# Side-chain preferences of a minibinder against a DUF6194 protein

The binding site on the DUF6194 domain-containing protein from Actinomycetes mixes aromatic rings with charged and polar groups, many of them on loops. A binder has to cover the oily surfaces without stranding their polar neighbours, which need hydrogen-bond partners once water is displaced.

Target sequence: MTTQDEIIEFTAALPEVGVLRAGPENGAPEAAWGDVFFFHEPDGDPARRRSMPFATVVVKDYPGFDTDSRLDRPGVFRVNVCVGKELFEELVGHSPAAHAAHAGGVDPAEADRIMAHPLYAAQAWVAVVCPGEATSARLRGLLSAARDRDAARSARRAGRG

Starting minibinder, 93 residues: GTAYFNMMAIRKMNKPSGAVEEELASKGAEKLLEIVEGDMSVAVYKSKEGIVSFVVTNKKKREVYLLELDVEGVEVDLDNVAEIARRLIRHFA

Folding the sequences together gives this model.
């Protein structure tokens, strides 16, 4: 079984990655405390951090918004990764745009399975609830790929700041 | 204003929704849709750089939130965007 701390340690060790653990010290609302956000920081500079994470760890349900994985269970968390269209299609079996027509074949609360993100599938996010023996090695590869994709996209945009 | 991280990387804005929307429009973002339900509204924009922005307004609480989603390389489905917007309304109401 892979722990949250192992995922955080692996991802934080990737090149130019900033980690935000939501808590009172960074002004996050109490409802978000414990969630973790991973950002690409060009040149390792926090002042240049992108406003959107490439991956997150979520430890609780968000009523009305994000509840399908039933994360309000002891010790349950979900790792979310923006993998992009090509990798999403390889992992899930259809494009992000086609997901609504193919949804319903996977239980969003199922542990140790790479699946389309319950909310952000159309934006090419995948999710893994409680990574374990079946998914841990692949998930580390996905986190690395997502960081690299995000860094490459930052370099292409004119606002490289 | 100073951006604050919120749950799910949603930011609480220190300015009125009109100012947020004007800034998006001034940078060339296209308004895709708007949903209004009572005191709640969500206006959704897409930038030329492939960012979809959800400007959430709670008129009763006088709060404004911003969710940004990167859609570079993927098609934007308006039914999907509308569903995300409705979930934001339910959550922040």
């Amino acid at each position: 079984m892979t722990t949250q701390d192992e995922i955080i340690e692996f991802t934080a060790a990737l090149p130019e990655v900033g980690v935000l653990r939501a808590g009172p010290e960074n002004g996050a609302p109490e409802a978000a405390w414990g969630d973790v956000f991973f950002f690409h920081e060009p040149d390792g500079d926090p002042a240049r951090r992108r406003s959107m994470p490439f991956a997150t760890v979520v430890v609780k349900d968000y009523p009305g918004f994000d509840t399908d994985s039933r994360l309000d269970r002891p010790g349950v968390f979900r790792v979310n990764v923006c993998v992009g269209k090509e990798l999403f299609e390889e992992l899930v079996g259809h494009s992000p745009a086609a997901h609504a027509a193919h949804a319903g074949g996977v239980d969003p609360a199922e542990a140790d399975r790479i699946m389309a993100h319950p909310l952000y599938a159309a934006q090419a996010w995948v999710a893994v609830v409680c990574p374990g023996e079946a998914t841990s090695a692949r998930l580390r590869g996905l986190l690395s790929a997502a960081r690299d994709r995000d860094a490459a996209r930052s370099a292409r945009r004119a606002g490289r700041g | 204003g100073t951006a604050y991280f919120n749950m799910m990387a949603i930011r609480k804005m220190n300015k009125p929704s009109g100012a947020v929307e004007e800034e998006l429009a001034s940078k060339g973002a296209e308004k895709l849709l708007e949903i209004v339900e009572g005191d709640m509204s969500v206006a959704v924009y897409k930038s030329k750089e492939g960012i979809v922005s959800f400007v959430v307004t709670n008129k009763k609480k006088r709060e404004v939130y911003l969710l940004e989603l990167d859609v570079e390389g993927v098609e934007v489905d308006l039914d999907n965007v509308a569903e995300i917007a409705r979930r934001l309304i339910r959550h922040f109401a």

All structures and outcomes here are computed, from evaluation of the modelled interface, and none is measured. Each design is compared with the baseline, the best sequence up to that point.

## The loop at position 74 and helix 2

The first design changes V to Y at position 74, in a binder loop where valine rests against target P96. The mutation is expected to reduce affinity. Tyrosine keeps P96, reaches target K85 and A124, and hydrogen-bonds to the K85 backbone, while binder E75 leaves target A97. The added contacts do not explain the loss, and valine stays.

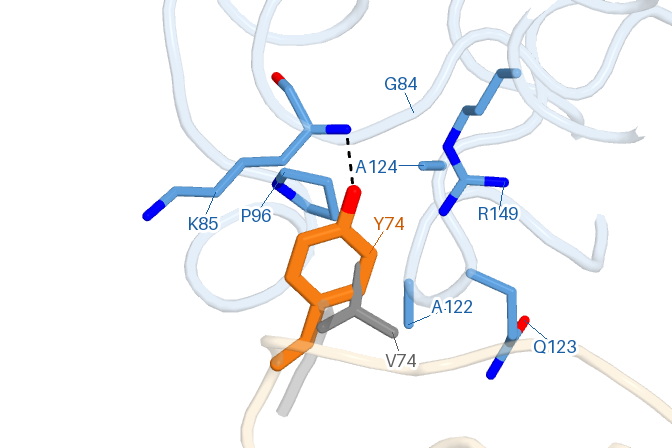
V to Y at position 74, with the old side chain in gray, the new one in orange and target residues, including K85, P96 and A124, in blue. These views use one predicted model apiece and draw its polar contacts as dashes; a bond that most other predictions lack is treated as absent in the text.

In helix 2, the next mutation is R to K at position 87. The arginine lies against target F65 and L119 and donates a hydrogen bond to the F65 backbone. The swap is predicted to be harmless, though with no gain it is not kept. Lysine touches the same residues without the hydrogen bond, which suggests that this bond adds little here.

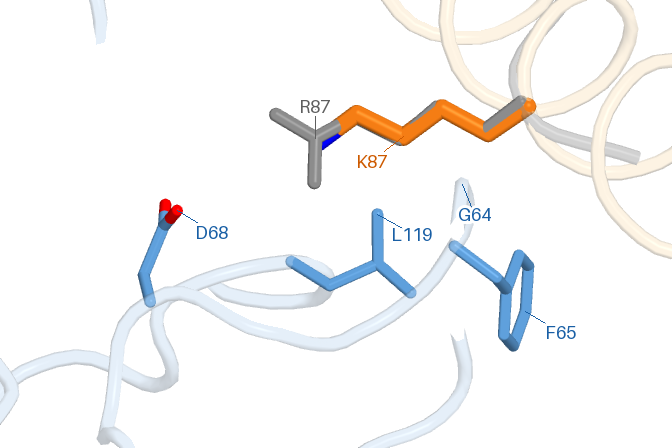
R to K at position 87, beside target F65, D68 and L119.

Another design replaces the same arginine, with its hold on target F65 and L119, by a branched hydrocarbon: R to I at position 87. The modelled interaction gets stronger, and this becomes the baseline. Isoleucine touches only F65. Elsewhere, binder Y4 settles against target S51 and P53 and bonds to the S51 backbone, while binder I51 and E68 release that stretch of the target. The gain may owe as much to this shift as to the hydrophobic match with F65.

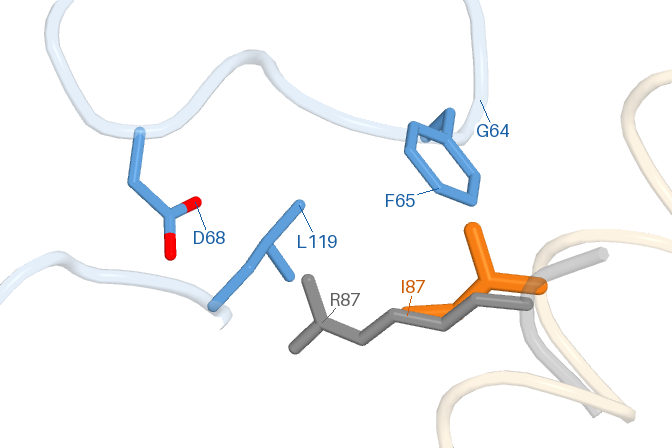
R to I at position 87, with target G64, F65, D68 and L119.

## Polar groups on strand 6 and helix 2

On strand 6, binder D70 touches target M52 and forms a salt bridge with target R153. With D to M at position 70, predicted affinity is about the same, and the baseline stands. Methionine retains M52 but gives up the bridge, and binder I87 now reaches target L119. The charge pair may be worth little in competition with water, or nonpolar contact may make up for it.

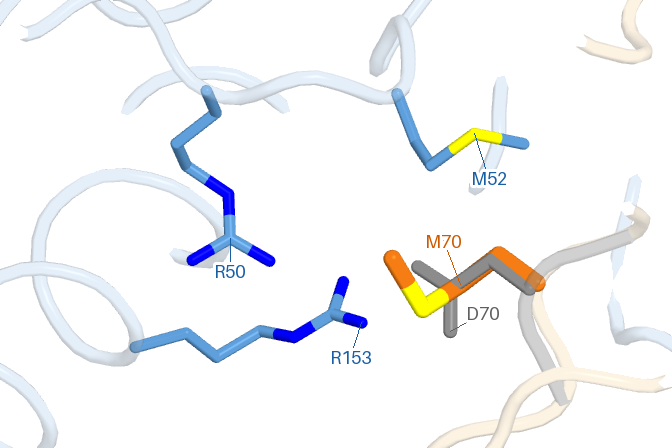
D to M at position 70, near target R50, M52 and R153.

N to D at position 80 puts a charge on a helix 2 residue that sits against target A122 and hydrogen-bonds to target Q123. The modelled interaction holds steady, and the mutation is set aside. Aspartate preserves these contacts, probably because it has nearly the shape of asparagine and can still accept a hydrogen bond.

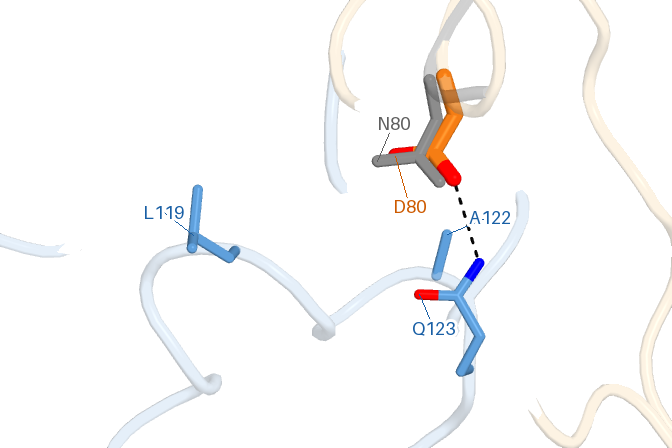
N to D at position 80, with target L119, A122 and Q123.

## The loop after strand 1 and the region around position 80

Binder N6 nestles among target Y62, F65 and Y120. It hydrogen-bonds to target D66 and Y120 and has a backbone hydrogen bond with Y62. Changing N to L at position 6 is expected to reduce affinity sharply, so asparagine stays. Leucine still touches Y62 and F65, but the hydrogen bonds disappear. Binder M8 moves onto target Y120 and W125, and binder Y4 loses target S51 and P53. Since the two side chains are similar in size, the likely cause is that leucine cannot satisfy the polar groups among the rings.

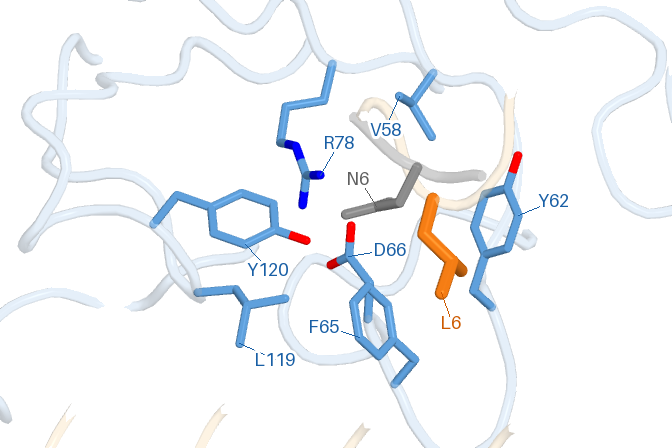
N to L at position 6, among target Y62, F65, D66 and Y120.

N to M at position 80 replaces the amide that meets target A122 and Q123 with a longer, nonpolar chain. This is predicted to be very harmful and is not kept. The binder cannot be placed reliably, so its new contacts are unknown. Given that aspartate is tolerated, the loss of a polar partner for Q123 is one plausible reason.

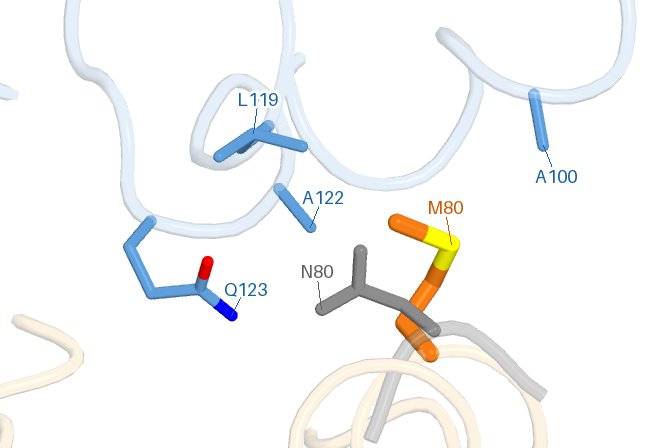
N to M at position 80, with target A100, L119, A122 and Q123.

In a nearby loop, binder D77 only grazes target A97. D to G at position 77 leaves expected affinity essentially unchanged, and the baseline remains. Glycine makes no lasting contact with the target, as suits a position at the fringe of the interface.

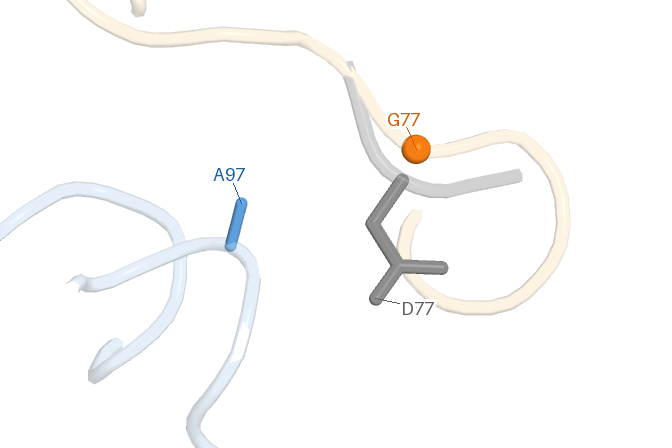
D to G at position 77, near target A97.

## Strand 1 and its adjoining loop

The loop mutation M to I at position 7 alters a side chain that leans on target Y120 and W125. It is expected to enhance affinity and joins I87 in the baseline. Isoleucine touches the same rings, so the contacts alone do not account for the gain. A branched side chain with fewer rotatable bonds may fit more snugly or lose less freedom on binding.

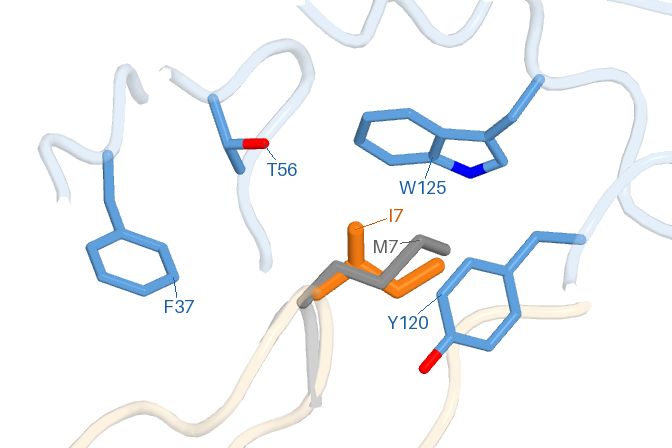
M to I at position 7, with target F37, T56, Y120 and W125.

On strand 1, A to K at position 3 lengthens a residue that touches target A28. The modelled interaction is neither stronger nor weaker, and the baseline keeps alanine. Lysine meets target G27 instead, while binder F5 loses target P29 and binder N80 loses a hydrogen bond to the target L119 backbone. This edge of the site seems to have room for a long, charged chain without rewarding it.

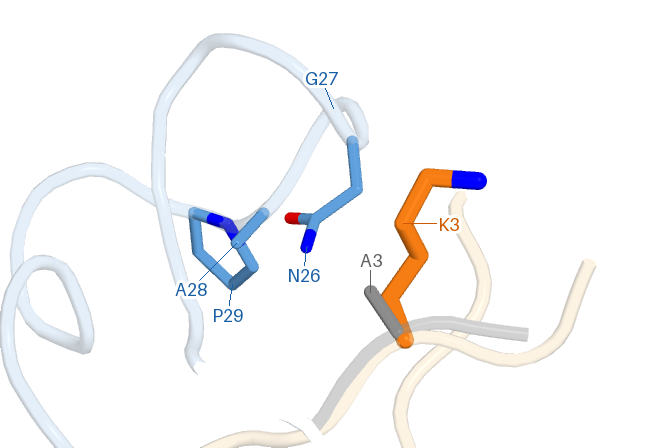
A to K at position 3, alongside target N26, G27, A28 and P29.

Next comes I to P at position 7, where isoleucine contacts target Y120 and W125. The modelled interaction gets much weaker, and isoleucine is retained. Proline holds only Y120. As with leucine at position 6, binder M8 moves onto Y120 and W125, and binder Y4 loses target S51 and P53. Proline restricts the backbone and lacks an amide hydrogen, so it probably distorts the loop and the strand leading into it.

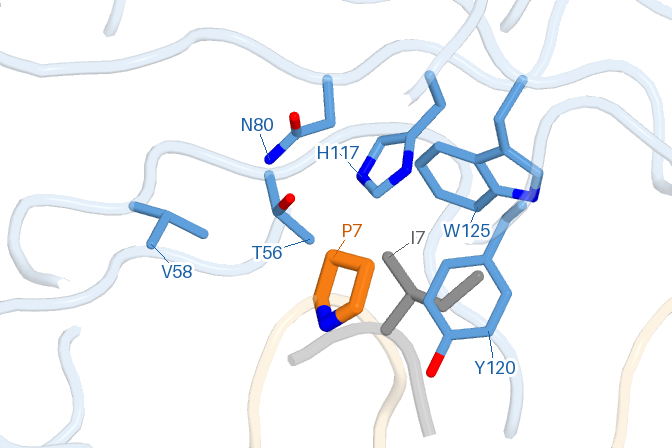
I to P at position 7, with target T56, V58, Y120 and W125.

## Helix 2 and the loop at position 49

In the current baseline, binder N80 touches target A122 and hydrogen-bonds to target Q123 and the L119 backbone. N to H at position 80 is predicted to be harmless, but offers no gain and is not adopted. Histidine reproduces all of these contacts. Together with the aspartate and methionine designs, this suggests that hydrogen bonding matters more here than exact shape.

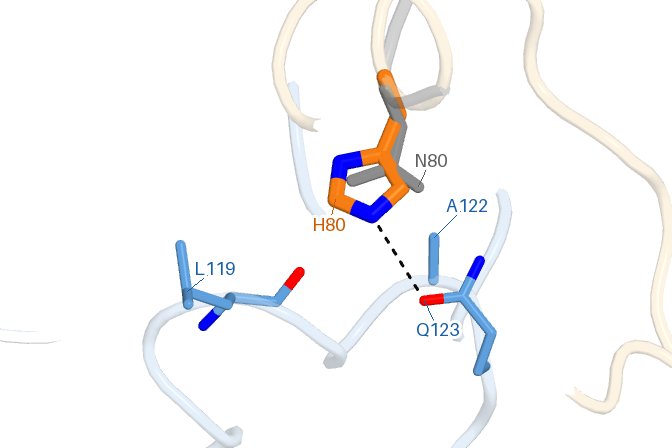
N to H at position 80, beside target L119, A122 and Q123.

E to Y at position 49 changes a loop residue linked to target R157 by a backbone hydrogen bond. Expected affinity hardly moves, so the baseline is unchanged. Tyrosine keeps that bond, presumably because a main-chain interaction depends little on the side chain.

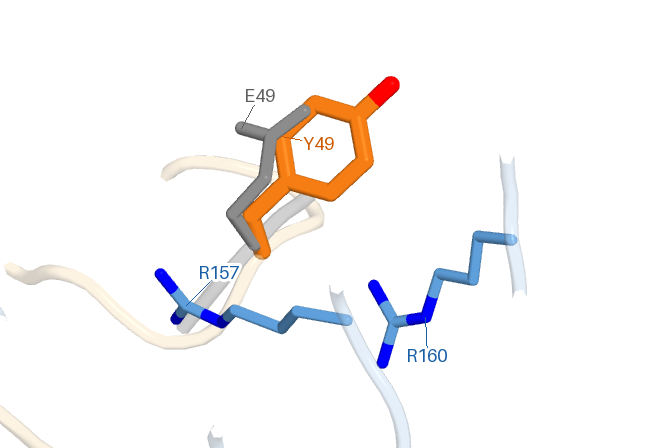
E to Y at position 49, near target R157 and R160.

## Strand 1, the loop at position 74 and helix 2

Binder Y4 spreads across target L20, F37, F39, S51 and P53 and hydrogen-bonds to the S51 backbone. Y to M at position 4 is predicted to be harmful, and tyrosine stays. Methionine retains F37, F39 and P53 but loses L20 and S51, and a new salt bridge between binder D70 and target R50 does not compensate. The patch appears to suit a broad ring with a polar tip.

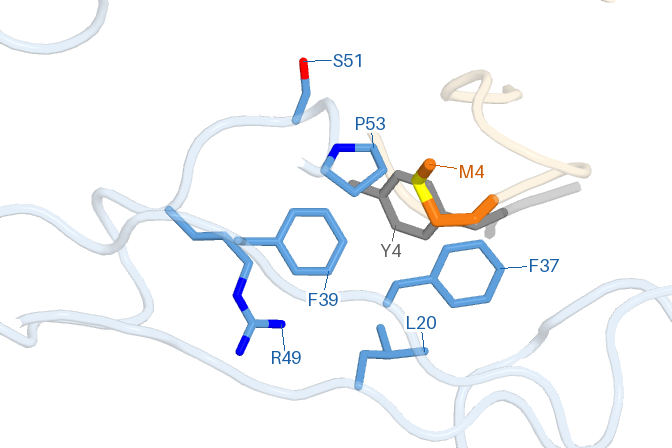
Y to M at position 4, with target L20, F37, F39, S51 and P53.

A combined design makes four mutations: A to K at position 3, V to Y at position 74, E to D at position 75 and I to R at position 87. In the baseline, binder A3 touches target A28, V74 touches target Q123, E75 brushes target A97 and A122, and I87 lies against target F65. Together the mutations are predicted to be helpful, and all are kept.

Binder K3 meets target G27, and D75 has no stable partner. Y74 contacts target K85, Q123 and A124 and hydrogen-bonds to target R149. The restored R87 lies against target F65 and L119, bonds to the F65 backbone and forms a salt bridge with target D68. Binder V71 and R90 also gain contacts, with target Q123 and G64 respectively, while a few others lapse, including the salt bridge from binder E72 to target R50.

No single mutation can take the credit. In the earlier predictions, K3 alone is neutral, Y74 is harmful and isoleucine outperforms arginine at position 87, so these effects probably depend on the surrounding sequence.

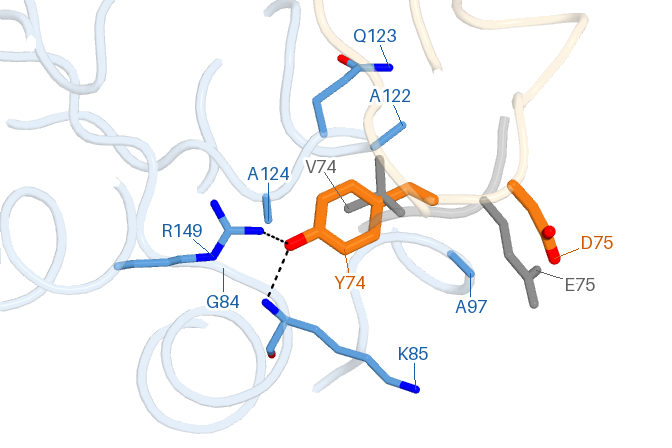
V to Y at position 74 and E to D at position 75, with target K85, A97, Q123, A124 and R149.

## The whole interface

The combined design is the best overall. Its interface is modelled with confidence, and it is expected to bind much more strongly than the starting minibinder. It differs from the start by K3, I7, Y74 and D75, with position 87 back at arginine.

Final sequence: GTKYFNIMAIRKMNKPSGAVEEELASKGAEKLLEIVEGDMSVAVYKSKEGIVSFVVTNKKKREVYLLELDVEGYDVDLDNVAEIARRLIRHFA

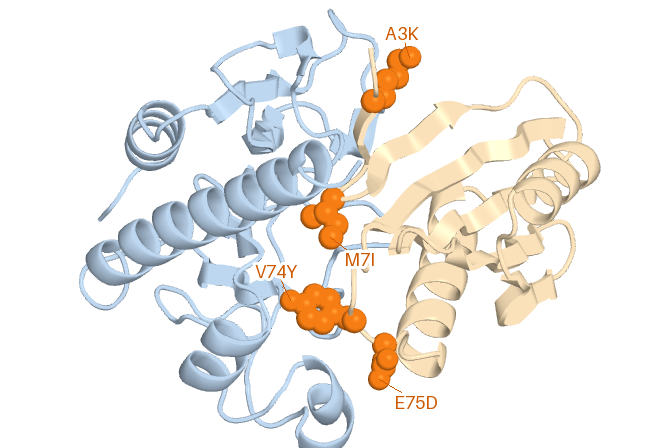
The final complex, with the target in pale blue, the binder in pale orange and the side chains that differ from the start as orange spheres.

The predictions favor a binder anchored by strand 1 and its loop. They call for a hydroxyl-bearing aromatic ring at position 4 against target L20, F37, F39 and S51, a small amide at position 6 to pair with target D66 and Y120, and a branched hydrophobic residue at position 7 against target Y120 and W125. In helix 2, they favor a hydrogen-bonding side chain at position 80 for target Q123, where N, D and H all serve. Position 87 can cover target F65 with isoleucine or arginine, depending on context, and tyrosine at position 74 is supported only in combination. Positions 3, 49, 70 and 77 tolerate the mutations tried. The changes to avoid, according to the predictions, are nonpolar replacements at positions 6 and 80, proline at position 7 and loss of the tyrosine ring at position 4.